A protein surface built largely of β-strands poses a double problem for a binder: exposed backbone groups need hydrogen-bond partners, and the aliphatic, aromatic and charged side chains around them need neighbours of matching shape and polarity. The site studied here, on a heparinase II/III domain-containing protein from Rhizobiaceae, was such a surface.

The target sequence was: GGLESVTASHDGYLSAFGLVHERGIGVLNGGRMIRGRDRLSRTDGSDPEAGDTGVAVARFHIHPAVAIRQNSAREIFLTAPDGEIWLFACQDGELAVEEDIFFADPSGIRASQQLTVTFAIAQQPEIQWTFSRAN

The starting minibinder, of 79 residues, was: GPYEDYYRDFRYLRRVVLRYVNEVKNITDEEERKRLVRESREELARLFRNFGIIVTFNTEDPDIMFFLLLMALGSFILR

Folding the sequences together gives this model.
């Protein structure tokens, strides 16, 4: 029952930025929806300072066999080779499809793609995104 | 450089998770499978902590657990 989820936080940005990054990911609707959240906070849990000029980029590395089409500023469709269609949506930040490299292919390194969400942390210290089955 | 070290660590952790995925799927005895999943959860949490990563699991399903963990190890850049 209920929400199945994993939350991970890391302090890789603490020394240079004074911030902790937390990512929470959950599965809903019988596996037809994945919800995610990325948040940057100070160690006491408070938001970054209003004057912070930091920019965050969340990257979602996509397998080379998956076809990607950006439908709008807020929606990106993913078509798996078996015909499954998934919608990536995020109302926060700036969405893009960018070049990537896939290391795990048996034939060696392959060109691939990634989804990116770029956001200014002082204005928006948390983003929420989804992958949902479209068919 | 420091960026390369950080990226290398995430790649290493992902490979370890994938190794457990592979081991679990090759076990046919259900009780042995359950034991390996529990052991992998504990070992992964300990390993991740050594890299400064705190992981909390809210799932009992090993397929969901490994899937969500691999997604959580996606790259994130602050600049």
């Amino acid at each position: 029952g209920g929400l199945e989820s994993v939350t991970a936080s890391h302090d890789g940005y603490l020394s240079a930025f004074g911030l902790v990054h937390e990512r929470g990911i959950g599965v809903l609707n019988g596996g037809r929806m994945i919800r995610g959240r990325d948040r940057l906070s100070r160690t006491d849990g408070s938001d970054p300072e209003a004057g912070d000029t930091g920019v965050a980029v969340a990257r979602f590395h996509i397998h080379p066999a998956v076809a990607i089409r950006q439908n709008s500023a807020r929606e990106i469709f993913l078509t798996a080779p078996d015909g499954e269609i998934w919608l990536f949506a995020c109302q926060d930040g700036e969405l893009a499809v960018e070049e990537d490299i896939f290391f795990a292919d048996p034939s060696g390194i392959r060109a691939s793609q990634q989804l990116t969400v770029t956001f200014a942390i002082a204005q928006q210290p948390e983003i929420q995104w989804t992958f949902s089955r479209a068919n | 450089g420091p960026y390369e070290d950080y990226y290398r660590d995430f790649r290493y952790l992902r490979r370890v998770v994938l190794r457990y995925v592979n081991e679990v799927k090759n076990i046919t005895d259900e009780e042995e499978r359950k034991r390996l999943v529990r052991e992998s959860r504990e070992e992964l949490a300990r390993l991740f902590r050594n890299f400064g990563i705190i992981v909390t699991f809210n799932t009992e399903d090993p397929d969901i657990m490994f899937f969500l963990l691999l997604m959580a190890l996606g790259s994130f850049i602050l600049r």

All structures and binding effects were evaluated by computation, and none was measured. In the starting complex, the binder's first strand paired with target Ser5, Thr7 and Ser9, and its second with target Val55, Val57 and Arg59. Its third helix lay on a nonpolar patch that included target Ile25, Ile34 and Trp129. Each design was made from, and compared with, the best one so far, called the baseline.

The first design was p.Tyr3Asn/p.Ile54Thr. Tyr3, in the binder's first helix, had no steady target contact, and Ile54, in the first strand, shared a backbone hydrogen bond with target Ser9. The variant's predicted affinity came out ahead of the starting design's, and it became the baseline. Thr54 kept the backbone bond, while Asn3 hydrogen-bonded to target Tyr13 and binder Pro2 settled against the same residue. Engaging Tyr13 plausibly helped, although the two replacements were not tested separately.

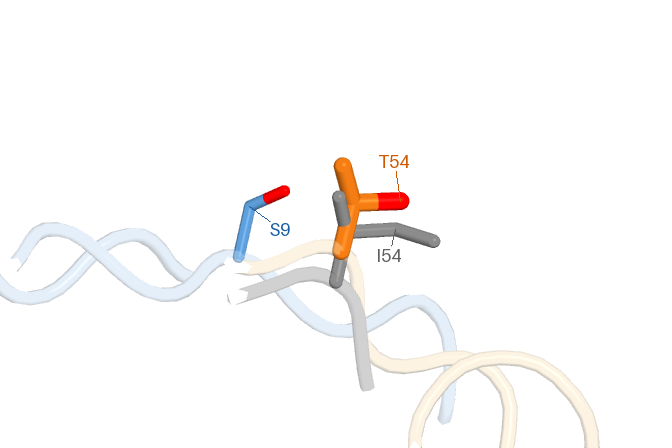
The p.Ile54Thr replacement beside target Ser9, with the old side chain in gray, the new one in orange and the target in blue. Only one of the repeated predictions is pictured each time, with dashes for its possible hydrogen bonds; the text follows the consensus of the predictions, so the two can differ.

In p.Glu60Val/p.Ile77Pro, the binder's loop residue Glu60 had only grazed target Glu4, whereas Ile77, in the second strand, had paired its backbone with target Val57 and leaned on Val57 and Arg59. The pair made for a far worse predicted binder. No reliable bound arrangement emerged. Proline lacks an amide hydrogen and fits poorly within a sheet, so disrupted strand pairing was a likely cause, though Val60 may have contributed.

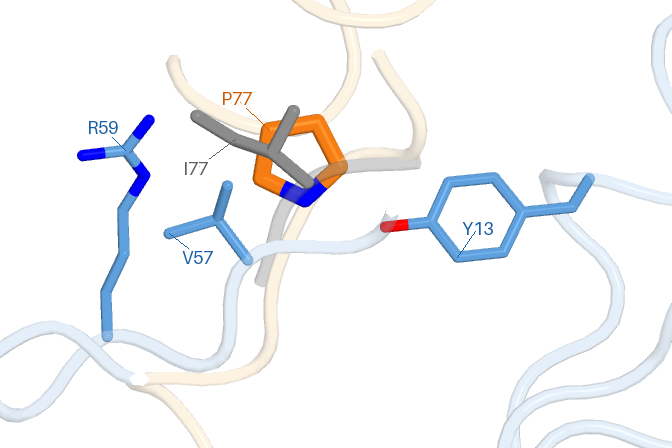
The p.Ile77Pro replacement with target Tyr13, Val57 and Arg59.

The replacement p.Thr56Glu altered a first-strand residue whose backbone bonded to target Thr7. With it, the binder was predicted to hold the target about as firmly, and the baseline stood. Glu56 made the same bond, suggesting that this position contributed chiefly through its main chain.

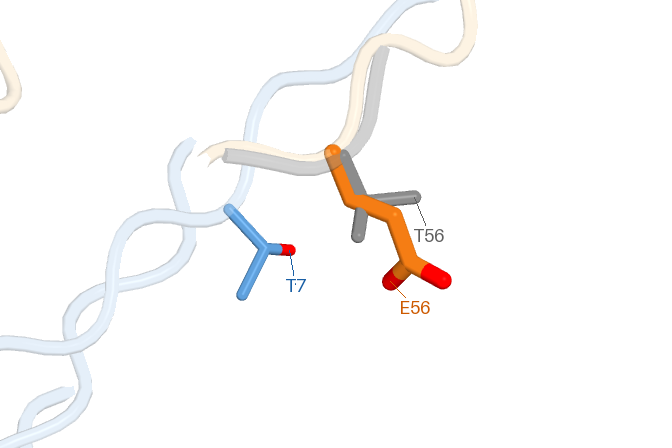
The p.Thr56Glu replacement beside target Thr7.

Next came p.Thr59Lys/p.Ser75Asp. The binder's loop residue Thr59 had touched and hydrogen-bonded to target Glu4. Ser75, in its second strand, had rested against target Arg59 and His61, pairing backbones with the former and hydrogen-bonding to the latter. Computed affinity fell far behind the baseline's. The binder could not be placed with confidence, even though both new charges looked complementary to nearby target residues. The cost of stripping water from a charge in tight quarters may have outweighed any attraction, but neither replacement could be singled out.

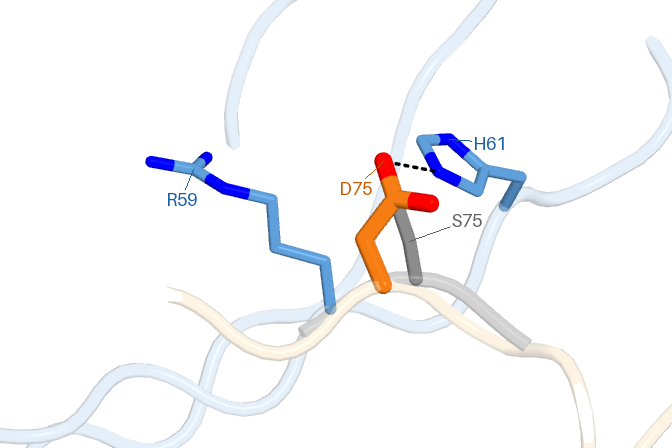
The p.Ser75Asp replacement with target Arg59 and His61.

The design p.Asn3Trp/p.Gly52Asn changed the helix residue bonded to target Tyr13 and a loop glycine whose backbone bonded to target Asp11. Against the target, it made for a much poorer binder in the model. Trp3 found no steady partner, and Asn52 touched Asp11 without the backbone bond. Binder Pro2 also left Tyr13, and binder Ile53 left target His10. The loop may have needed glycine's conformational freedom, the helix its polar tether, or both.

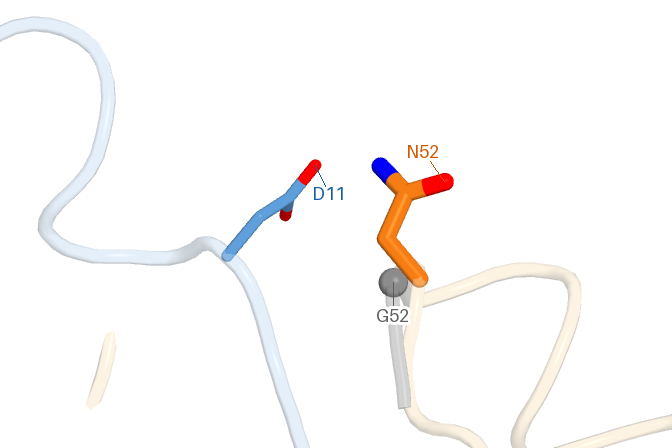
The p.Gly52Asn replacement beside target Asp11.

In p.Leu78Ile, an isomer replaced the second-strand leucine that nestled among target Tyr13, Phe17, Ala56 and Ile121. The modelled binder held the target less firmly. Ile78 kept the aromatic neighbours and met target Leu40, but lost Ala56 and Ile121. Branching nearer the backbone apparently suited this hydrophobic pocket less well.

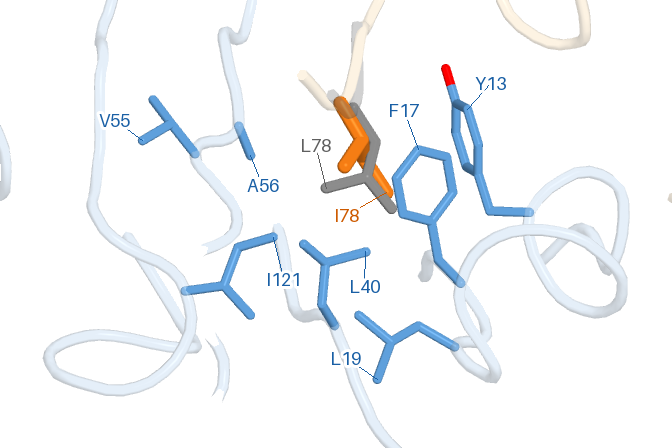
The p.Leu78Ile replacement among target residues including Tyr13, Phe17, Leu40, Ala56 and Ile121.

The design p.Thr54Lys/p.Thr56Asn changed two first-strand threonines whose backbones paired with target Ser9 and Thr7. Its predicted affinity came out roughly even with that of the baseline, which was retained. Both backbone bonds persisted, as expected if strand pairing here depended little on these side chains.

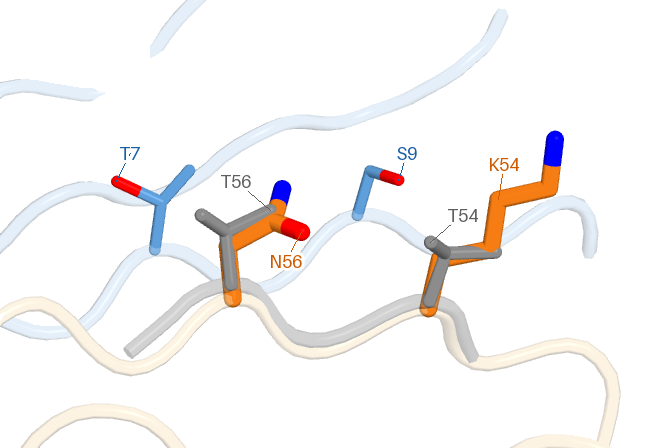
The p.Thr54Lys/p.Thr56Asn replacements with target Thr7 and Ser9.

In p.Phe51Trp/p.Leu68Glu, Phe51 of the binder's second helix had only brushed target Asp11, while Leu68 of its third helix had covered target Ser5, Val6, Ile25, Gly26 and Val27. The combination made for a far weaker predicted binder, with no dependable model of the complex. Pressing a carboxylate onto a largely nonpolar patch was the likelier fault, though the bulkier Trp51 could not be excluded.

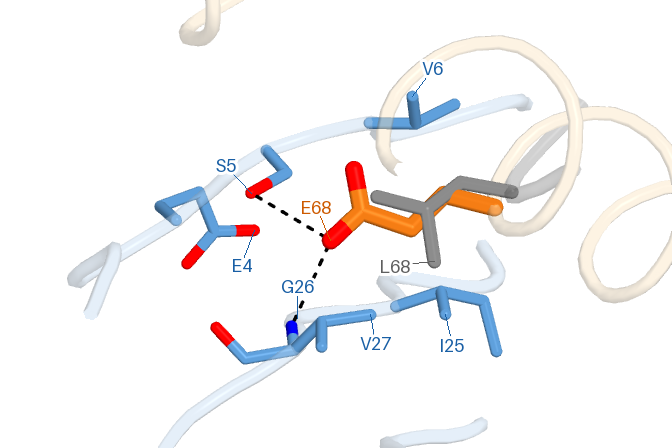
The p.Leu68Glu replacement with target Glu4, Ser5, Val6, Ile25, Gly26 and Val27.

The replacement p.Phe76Val concerned a second-strand residue surrounded by target Tyr13, His21, Asp38, Leu40, Ala56, Val57, Ala58 and Phe119, with a backbone hydrogen bond to Tyr13. With valine, the binder was expected to grip less firmly. Val76 kept that bond but packed against only His21, Asp38 and Ala58. Among other shifts, binder Ser75 lost its bond to target His61, and binder Arg11 reached target Phe103. Valine was probably too small for the space the ring had filled.

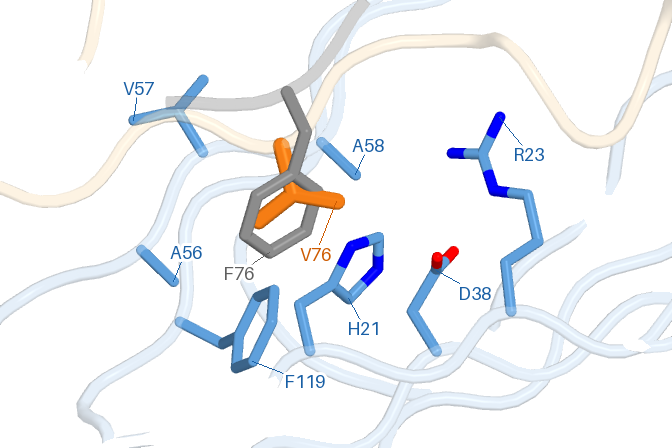
The p.Phe76Val replacement among target residues including His21, Asp38, Ala58 and Phe119.

In p.Ile53Leu, the first-strand residue lying against target His10 was exchanged for its isomer. The computed affinity came out behind the baseline's. Leu53 still touched His10, but the first helix rearranged its contacts: binder Pro2 and Asn3 released target Tyr13, and binder Tyr6 traded His10 for target Phe17 and a backbone bond to Tyr13. The shape of residue 53 thus seemed to influence how that helix sat.

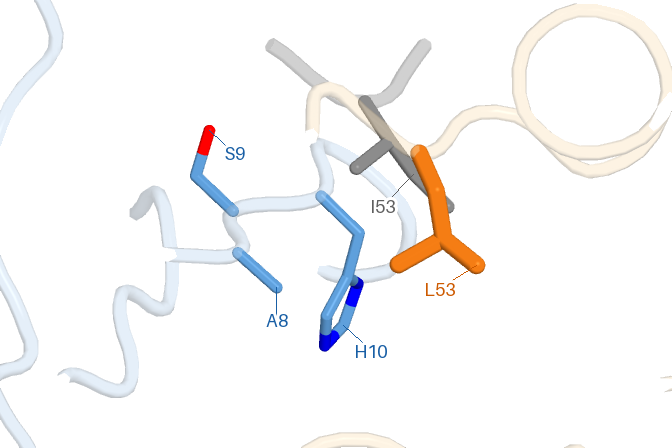
The p.Ile53Leu replacement with target Ala8, Ser9 and His10.

The design p.Ser75Gly/p.Ile77Tyr altered the second strand, where Ser75 had contacted target Arg59 and His61, and Ile77 target Val57 and Arg59. It made for a better predicted binder and became the baseline. Both positions kept their strand pairing, Tyr77 lay against Val57, and the backbones of binder Gly74 and Gly75 gained hydrogen bonds to target Arg23. The bond to His61 disappeared, as did that between binder Phe76 and target Tyr13. Glycine may have let the main chain turn toward the arginine, but the tyrosine's share of the gain was unresolved.

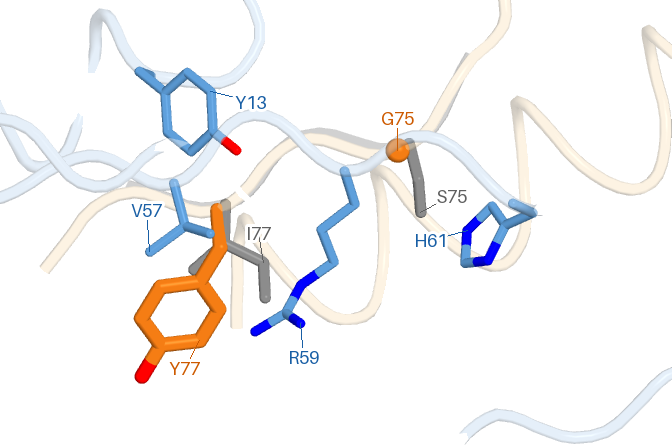
The p.Ser75Gly/p.Ile77Tyr replacements with target Tyr13, Val57, Arg59 and His61.

The replacement p.Ile53Gln put a polar amide where isoleucine had met target His10. With it, the modelled binder held the target far less firmly. Gln53 still touched His10, yet binder Tyr6, Phe10 and Tyr77 lost their packing against target Tyr13, His10 and Val57, respectively. This suggested that the nonpolar isoleucine supported packing beyond its own contact.

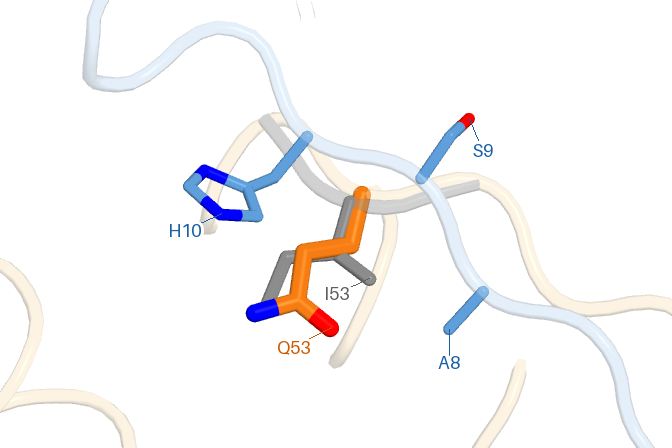
The p.Ile53Gln replacement with target Ala8, Ser9 and His10.

In p.Ile53Val/p.Met71Phe, the same neighbour of target His10 changed along with third-helix Met71, which had lain among target Ile25, Ile34, Trp129 and Phe131. Predicted affinity came out far behind the baseline's. Phe71 kept those partners and added target Phe60, but Val53 scarcely reached the target, and binder Pro2 and Asn3 lost target Tyr13. A gap at position 53, crowding at position 71, or both could have been responsible.

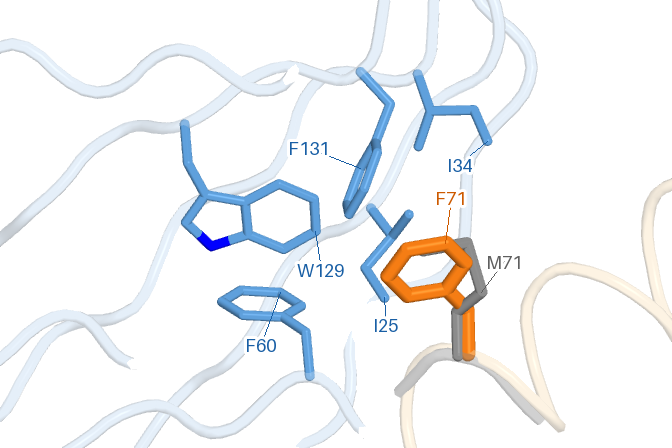
The p.Met71Phe replacement with target Ile25, Ile34, Phe60, Trp129 and Phe131.

The design p.Tyr6Met replaced a first-helix ring that touched target His10, Tyr13 and His21. It made for a stronger binder in the prediction and was carried forward as the baseline. Met6 retained His10 and Tyr13 and gave up His21. The contacts alone did not explain the gain, though a flexible side chain may have fitted more easily between the target's rings.

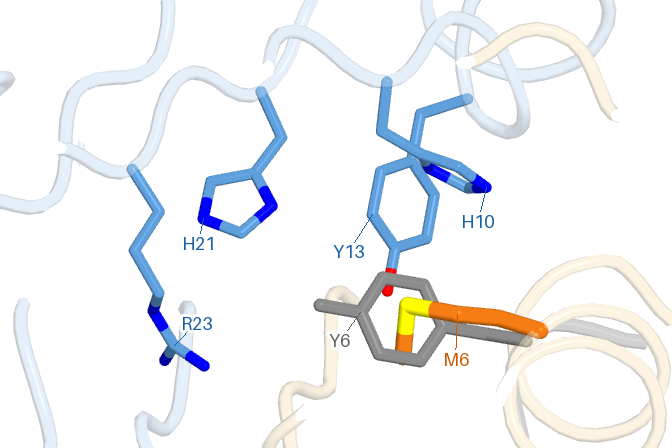
The p.Tyr6Met replacement with target His10, Tyr13, His21 and Arg23.

In p.Leu78Ala, a methyl group took the place of the second-strand side chain that contacted target Tyr13, Phe17, Ala56 and Ile121. The binder's computed hold on the target was far weaker. Ala78 reached only Tyr13. Together with the milder setback from isoleucine, this implied that the pocket rewarded both nonpolar volume and leucine's particular shape.

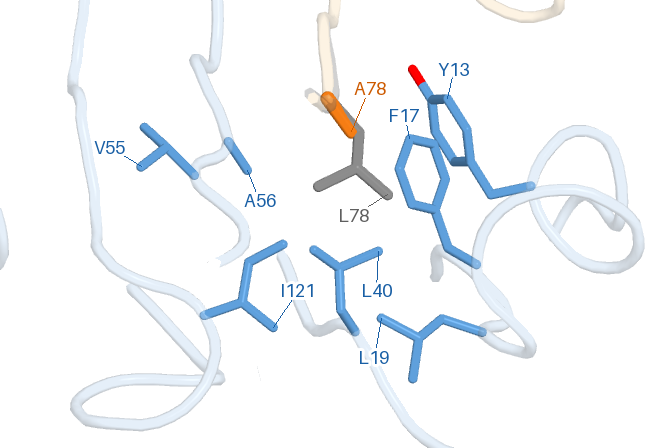
The p.Leu78Ala replacement among target residues including Tyr13, Phe17, Ala56 and Ile121.

The design p.Thr59Val/p.Phe76Val changed the loop threonine bonded to target Glu4 and the ring seated among target His21, Leu40, Phe119 and their neighbours. Its modelled affinity trailed the baseline's. Val59 touched Glu4 without a hydrogen bond, Val76 again reached only part of the pocket, and binder Gly74 and Gly75 lost target Arg23, which bonded instead to the backbone of binder Met71. Since p.Phe76Val had been unfavorable alone, the cost of losing the threonine hydroxyl remained uncertain.

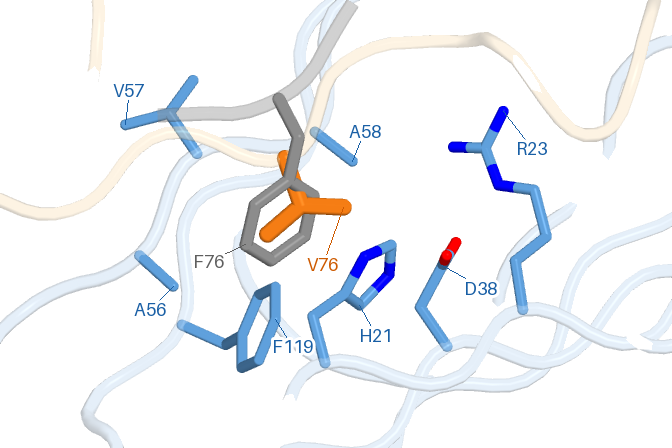
The p.Phe76Val replacement among target residues including His21, Arg23, Asp38 and Ala58.

The replacement p.Thr56Glu then recurred on the newer baseline, at the strand position paired with target Thr7. It made for an essentially unchanged predicted binder and was not kept. The backbone bond survived, again pointing to a tolerant position, although binder Leu68 no longer touched target Gly26.

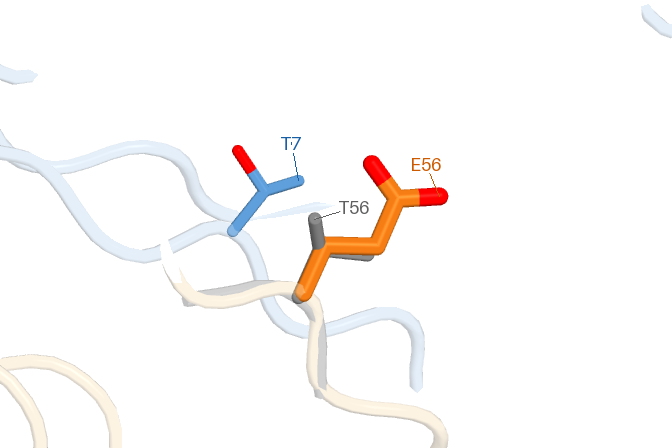
The p.Thr56Glu replacement next to target Thr7.

In p.Pro2Thr, threonine replaced the proline that rested on target Tyr13 at the start of the first helix. The binder was predicted to hold the target less firmly. Thr2 still touched Tyr13, the backbones of binder Phe76 and Leu78 gained bonds to it, and binder Met6 reached target Gly12. These contacts did not account for the decline; proline's rigidity may have steadied the end of the helix.

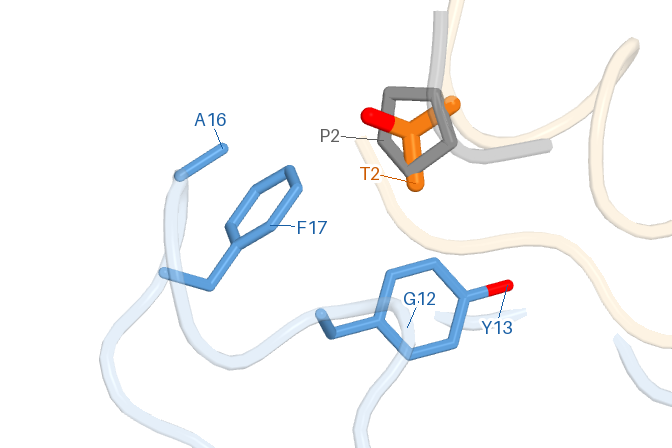
The p.Pro2Thr replacement with target Gly12, Tyr13, Ala16 and Phe17.

The best design overall was therefore p.Tyr3Asn/p.Tyr6Met/p.Ile54Thr/p.Ser75Gly/p.Ile77Tyr. Its predicted binding was far better than that of the starting design, and its interface was modelled with confidence.

Its sequence was: GPNEDMYRDFRYLRRVVLRYVNEVKNITDEEERKRLVRESREELARLFRNFGITVTFNTEDPDIMFFLLLMALGGFYLR

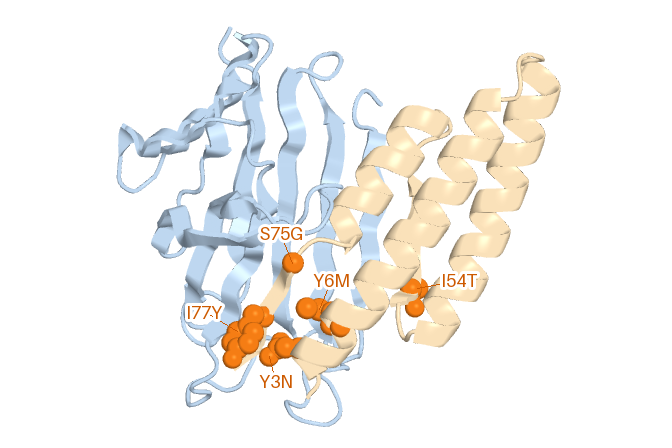
The whole final complex, with the target in pale blue, the binder in pale orange and the side chains that differ from the start as orange spheres.

The predictions favored a binder that paired its backbone with both target strands and anchored that pairing with well-fitted nonpolar side chains. On the binder, this meant a large aromatic ring at position 76, leucine at 78, and isoleucine at 53 beside target His10, with Leu68 and Met71 retained over the patch around target Ile25. They also favored binder Pro2 and Met6 against target Tyr13 and, as parts of paired replacements, a small hydrogen-bonding residue at position 3 and glycine at 75 with tyrosine at 77. Binder positions 54 and 56, which bonded through the main chain, accepted the polar and charged residues tried.

The predictions disfavored shrinking binder residues 76 or 78, or reshaping 53 or 78 even to an isomer. On the less direct evidence of paired replacements, they also argued against proline within the second strand, loss of the loop glycine at 52, and new charges at binder positions 59, 68 or 75.